Side-chain replacements in a minibinder against L-threonylcarbamoyladenylate synthase

The starting design was a 63-residue minibinder whose two helices lay against L-threonylcarbamoyladenylate synthase from an Acholeplasmataceae bacterium. Every structure here was modelled, and every effect on binding was calculated rather than measured.

Target sequence: MEELSLKEFLNLGKKDLKGKVIVFPTDTIYGIGALIDDYDGIKKIFDLKQRPYDRPLANLCFSIEQVKQYVVKIPNSVKEILAVDWPGALTVIFQKKPELELPFNKETVSFRMPLSIVALKILKNFGPLATTSINIHGTKELNDLDSIKEAFGSQIDYIITDKEIFSSVPSTVIDATGEELKVLREGQIKIRA

Starting binder sequence: ESLIERVKRKIEIYERFMERIREEGDENDADFMEDLEKQYRKMKNRLRRLRRKLKNNDDDDDQ

Folding the sequences together gives this model.
């Protein structure tokens, strides 16, 4: 396990992240993540959390351009929502490009653009990260580095030491796979008719 | 909350991001700052367009 400043971490190459699990701050809580296409890294996260493999992780992204590489399309109604609500606590479920194999994803893939400079710099430099909260599945999230290191330190490869200001409110989740948007979970951001 | 108010809020977020990057002064942030400035400009243009639509709706002329 290496504790790195964001600047030190950004000097790594993408090869250095392969098979690795990264703890970093976001705008909501600390996240634990791996590169979006990294089976070994993502499987470590599932095993660490004891999470069912049929419940895929959400992905963090830097931009809509990154999302376009993984999804069939971004509906115009969604583009308008994203133009105002990303970056922010809004997770959108898209139809995944069927020709792409993403670890533990079947037909859908979800993305959120975090309201965090630390997270955004990581995502711009390395691409999207499959990311989730730091807890055993079904238990309360850990949100301070000392507790995270005590509980999971032997299973974490990189910890980013830079700080962010957190909101504890979970993201709003919308389903954009059909012709009509569906709100699956309402969080801090309210989607209105 | 109106679309205009949501666009204004996002403009404020980008302003805070750019200010934080300037204060940090890291020479390696040039590309990141350029992306932020591009998004900021898009949002400013969107706000101007939305305000123009409201003004045009108020400008009925008897002409």

Along the binder's first helix, L3 and V7 met target V84, R6 paired with target D85, and Y14 rested against target P87. Binder I13, F17, R20 and I21 covered target L115 and I117. Binder E24 and D29 formed salt bridges with target K121, while F32 and D35 in the second helix faced target F62 and K124. Each new design was made from, and compared with, the best so far, called the incumbent.

1. F32E was predicted to diminish binding greatly. The phenylalanine in the binder's second helix had lain among target F62, L120, K121 and K124, and with glutamate the binder could not be placed reliably. Despite the nearby lysines, this site probably needs a nonpolar ring against their aliphatic stems and the hydrophobic residues beside them.

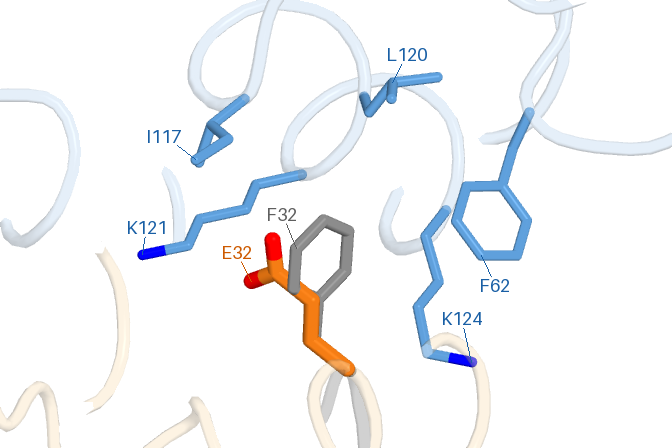
F32E laid onto the earlier pose near target F62, L120, K121 and K124, with the old side chain gray, the new one orange and target residues blue. The close-ups each come from a single predicted structure, whose polar contacts are dashed; the text follows the consensus of the predictions, so the two can differ.

2. With K10W, computed binding went down sharply. The lysine, in the first helix, had only grazed target V84, W86 and P87, yet the tryptophan design had no dependable binding mode. A rigid indole may fit poorly where a flexible, charged chain had lain.

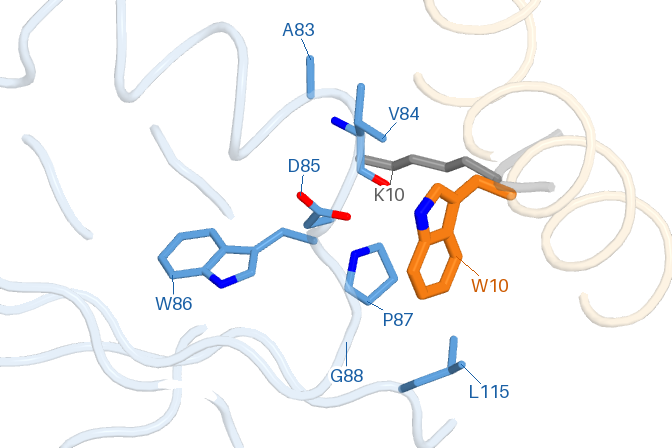
K10W beside target V84, D85, W86 and P87.

3. R6M with E24L had a strongly negative predicted effect. These first-helix residues had formed salt bridges with target D85 and K121, respectively, and the model no longer settled on a trustworthy pose. Nonpolar side chains cannot supply either charge pair, although which loss mattered more was unresolved.

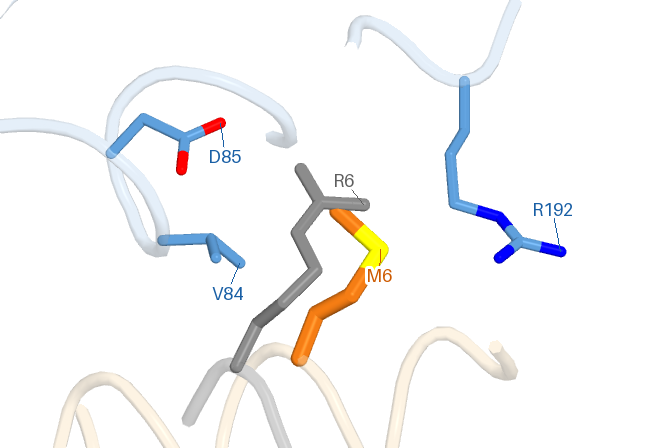
R6M near target V84, D85 and R192.

4. R20N with D26Q was predicted to be neutral. Binder R20 had leaned on target I117 and paired with E164, and the shorter asparagine kept neither contact, while the new loop glutamine brushed target I117 and K121. The pose shifted, breaking the bridge from binder R6 to target D85 but adding contacts such as a hydrogen bond from binder Q39 to the target's L82 backbone. Gains may have offset losses, and the starting design remained the incumbent.

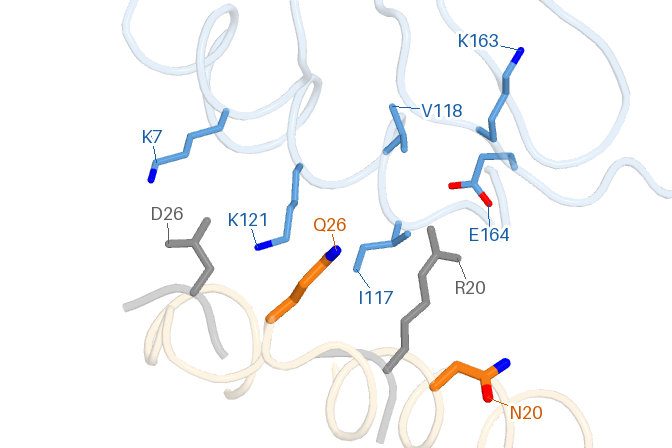
R20N and D26Q with target K7, I117, K121 and E164.

5. E1H with D35L underperformed in silico. Neither residue at the binder's N terminus engaged the target consistently. In the second helix, leucine preserved the contact with target F62 but lost the aspartate's salt bridge to K124, the likelier cause of the decline.

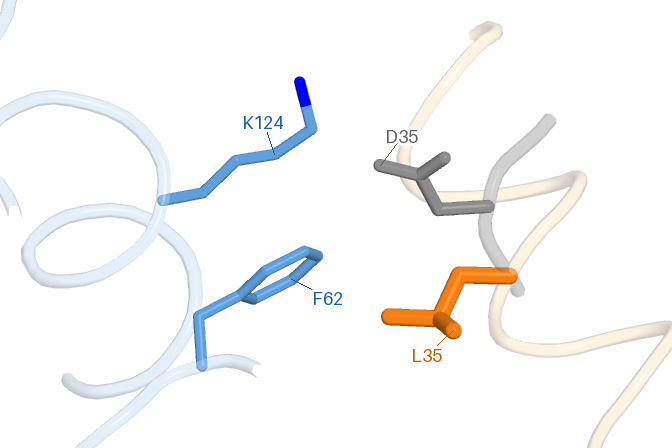
D35L beside target F62 and K124.

6. M43S was predicted to boost binding, and this design became the incumbent. The methionine in the second helix had skimmed target A83 and V84, whereas serine made no lasting contact, and binder F17 gained a contact with target L120. Removing a bulky, marginal side chain may have let the helices seat better, though the contacts did not establish this.

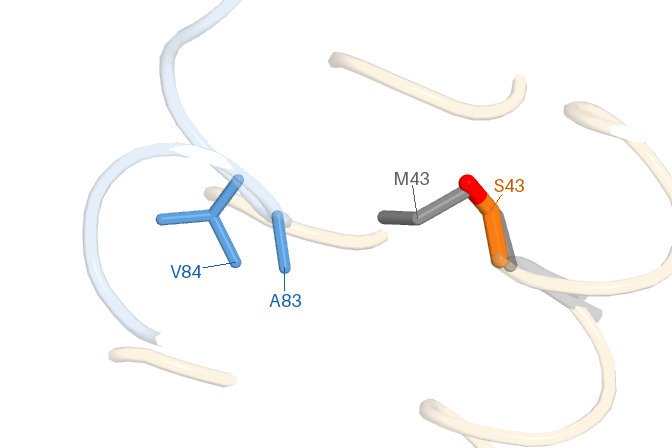
M43S near target A83 and V84.

7. Combining V7I, D31S and D61S left computed binding about level, and none was retained. Isoleucine met target V84 as valine had, and position 61 stayed clear of the target. Serine 31, in the second helix, hydrogen-bonded to target K124, which aspartate had only brushed, while binder F17 lost target L120. The new hydrogen bond brought no net gain in this combination.

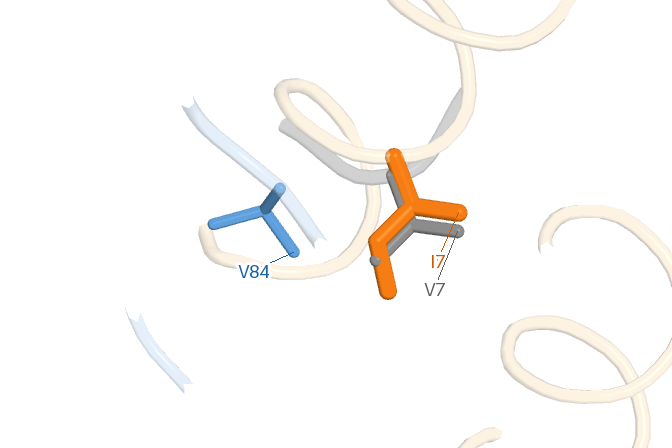
V7I next to target V84.

8. D35N with R46K was predicted to be deleterious. Asparagine kept the contact with target F62 but, lacking a charge, lost the bridge to K124. Farther along the second helix, R46 had paired with target E80 and rested on A83, whereas lysine merely grazed V84. Either lost salt bridge could have contributed.

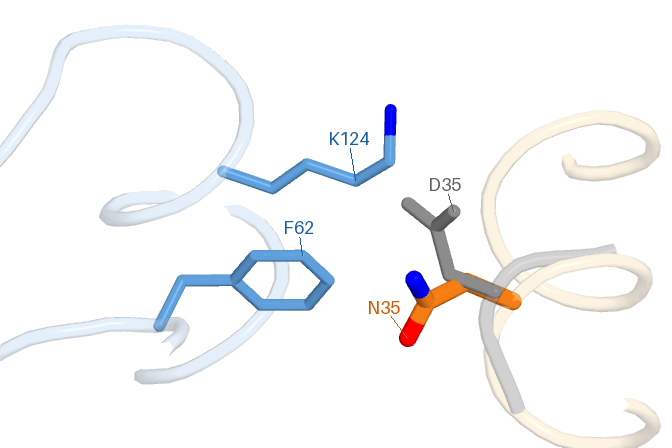
D35N with target F62 and K124.

9. K10R, D31S and K38R together outperformed the incumbent in silico, and all three were carried forward. In the incumbent, K10 had hydrogen-bonded to the backbone of target L82, A83 and W86. Arginine instead bonded to the backbone of V84, D85 and P87, a role suited to a guanidinium group with several donors. Serine 31 again bonded to target K124, and position 38 stayed off the interface. Binder R6 also reached the target's K190 backbone, while Y14 and F17 lost target P87 and L120, respectively. Since D31S had appeared in a neutral design, R10 was a plausible contributor, but it was not tested alone.

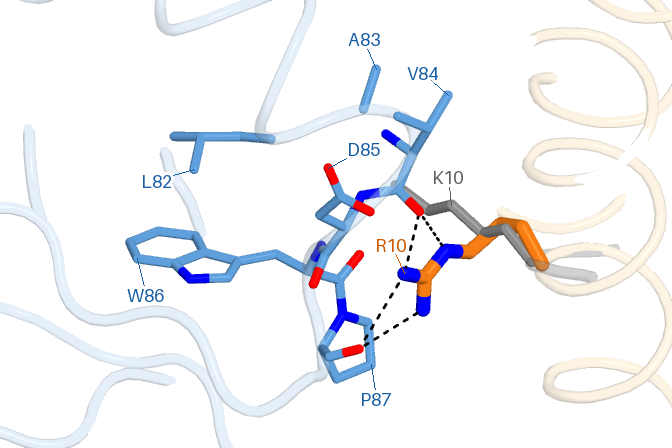
K10R along target residues L82 to P87.

10. For E24S, N28H and F32Y together, computed binding fell steeply. Serine gave up the salt bridge to target K121, and loop position 28 made no regular contact before or after. Tyrosine retained most of the phenylalanine's neighbours but lost target I117, as did binder I21. The missing charge, a hydroxyl in a largely nonpolar site, or both could have been responsible.

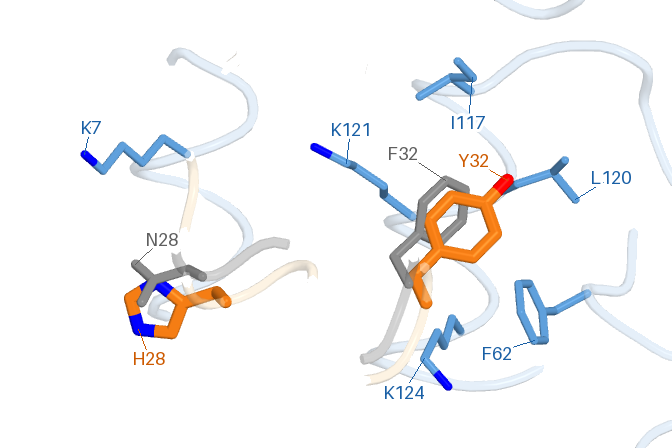
F32Y and N28H with target F62, I117, L120, K121 and K124.

11. V7T with I21V had a positive predicted effect, making this design the incumbent. Both positions lay in the first helix. Threonine skimmed target V84 just as valine had, and the smaller residue at 21 drew back to a light touch on target I117. These contacts did not explain the improvement.

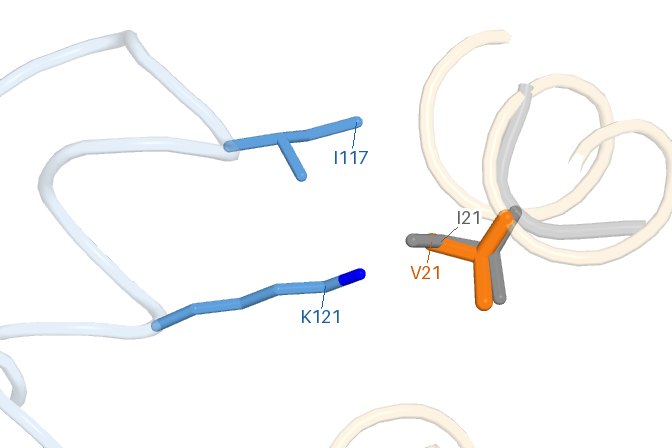
I21V near target I117 and K121.

12. R10K with F17Y was predicted to weaken binding substantially. Lysine hydrogen-bonded to the backbone of target A83 and W86, replacing arginine's bonds to V84, W86 and P87. Tyrosine stayed against target L115 and I117 and added hydrogen bonds to the L115 and S116 backbone. Accommodating its hydroxyl may have cost more than those bonds returned, but the effect could not be separated from the loss of arginine.

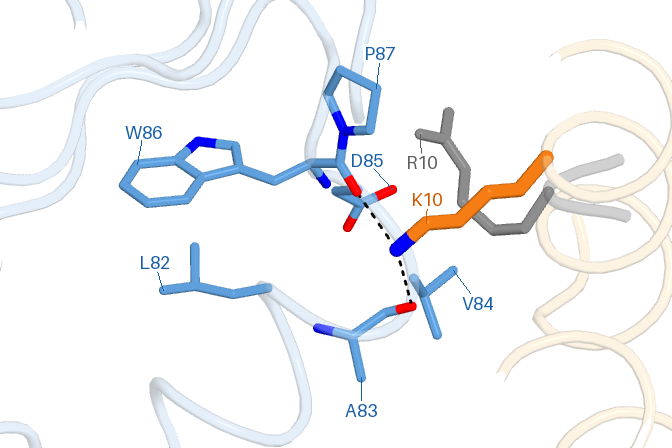
R10K beside target residues L82 to P87.

13. E12R, E23A and D58L together were neutral in silico and were dropped. None of these helical positions held a contact with the target before or after, which probably explained the tolerance of a sizeable change in charge.

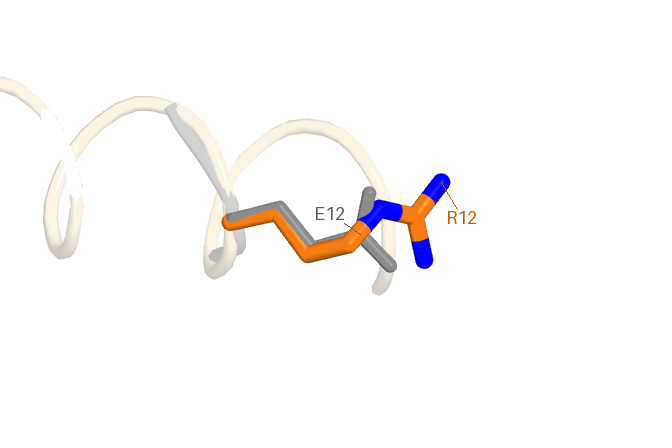
E12R, with no target residue close enough to be drawn.

14. With E1Q, L3F and D35Q, computed binding went down. Binder position 1 lost a backbone hydrogen bond to target R192, while phenylalanine 3 made fuller contact with target V84 than leucine had. Glutamine 35 kept target F62 but lost the bridge to K124. All three uncharged replacements at 35 had thus accompanied a decline, suggesting that the carboxylate mattered, although none was made alone.

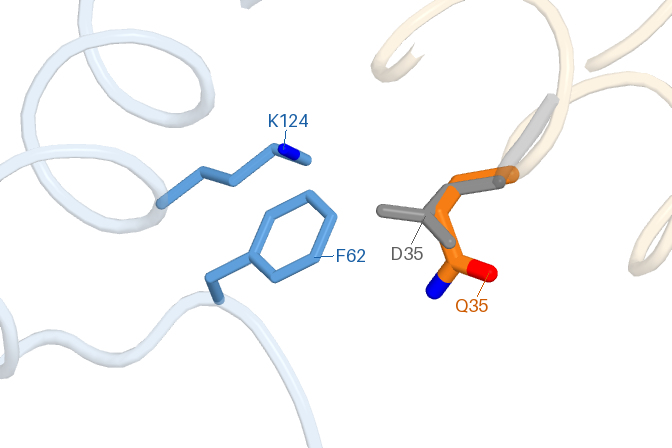
D35Q near target F62 and K124.

15. N57G made no appreciable difference to predicted binding and was not kept. This position, late in the second helix, was off the interface with either residue. The bridge from binder R46 to target E80 disappeared without evident cost, hinting that it was dispensable.

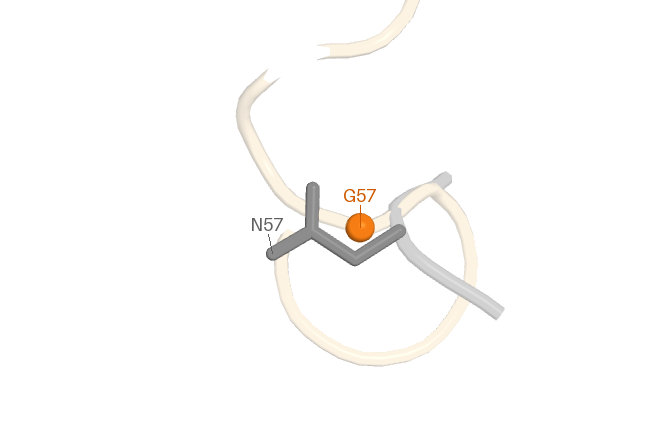
N57G, with no target residue near enough to show.

16. The predicted effect of K42E with K44R was neutral, so the incumbent stood. Neither second-helix position engaged the target in either form, consistent with a charge reversal at 42 being tolerated.

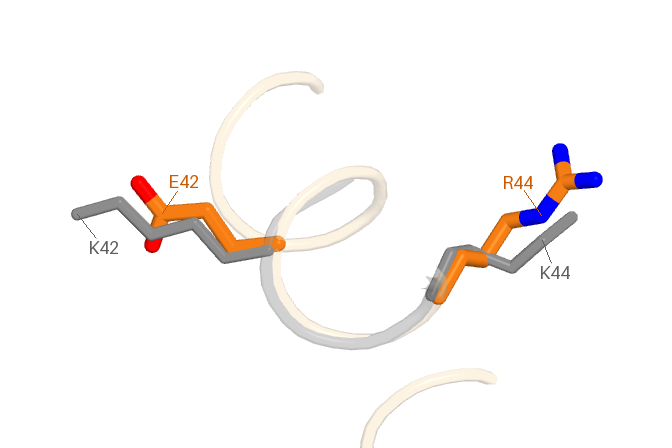
K42E and K44R, with no target residue within drawing range.

The best overall was design 11, carrying V7T, K10R, I21V, D31S, K38R and M43S. Its predicted binding was far better than that of the starting design, and its interface was modelled with confidence.

Final binder sequence: ESLIERTKRRIEIYERFMERVREEGDENDASFMEDLERQYRKSKNRLRRLRRKLKNNDDDDDQ

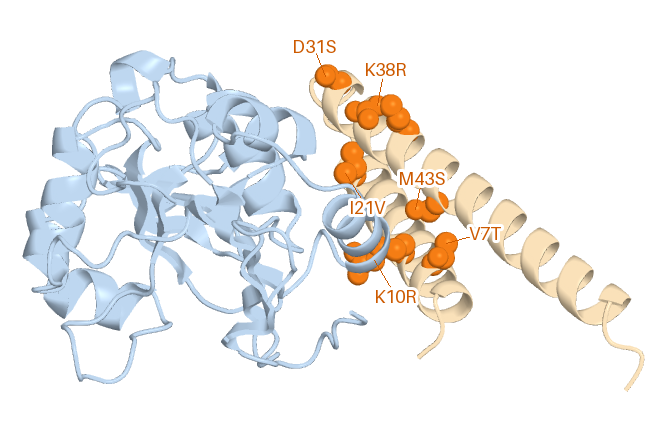
The final complex, with the target pale blue, the binder pale orange and the side chains that differ from the start as orange spheres.

For this target, the predictions favor a nonpolar core bordered by matched charges. Phenylalanine at binder position 32 suits the site formed by target F62, I117, L120, K121 and K124, with binder I13 against target L115 and F17 spanning L115 and I117. Acidic residues at binder 24 and 29 pair with target K121, and D35 and S31 engage target K124. Arginines at binder 6 and 10 complement target D85 and the exposed backbone from V84 to P87. A small side chain is favored at 43, and modest ones are accommodated at 7 and 21.

The predictions argue most directly against glutamate at 32 and tryptophan at 10. On evidence from combined replacements, they also disfavor tyrosine at 17 or 32 and removal of the charges at 6, 24 or 35. Changes confined to positions away from the target offered no computed gain.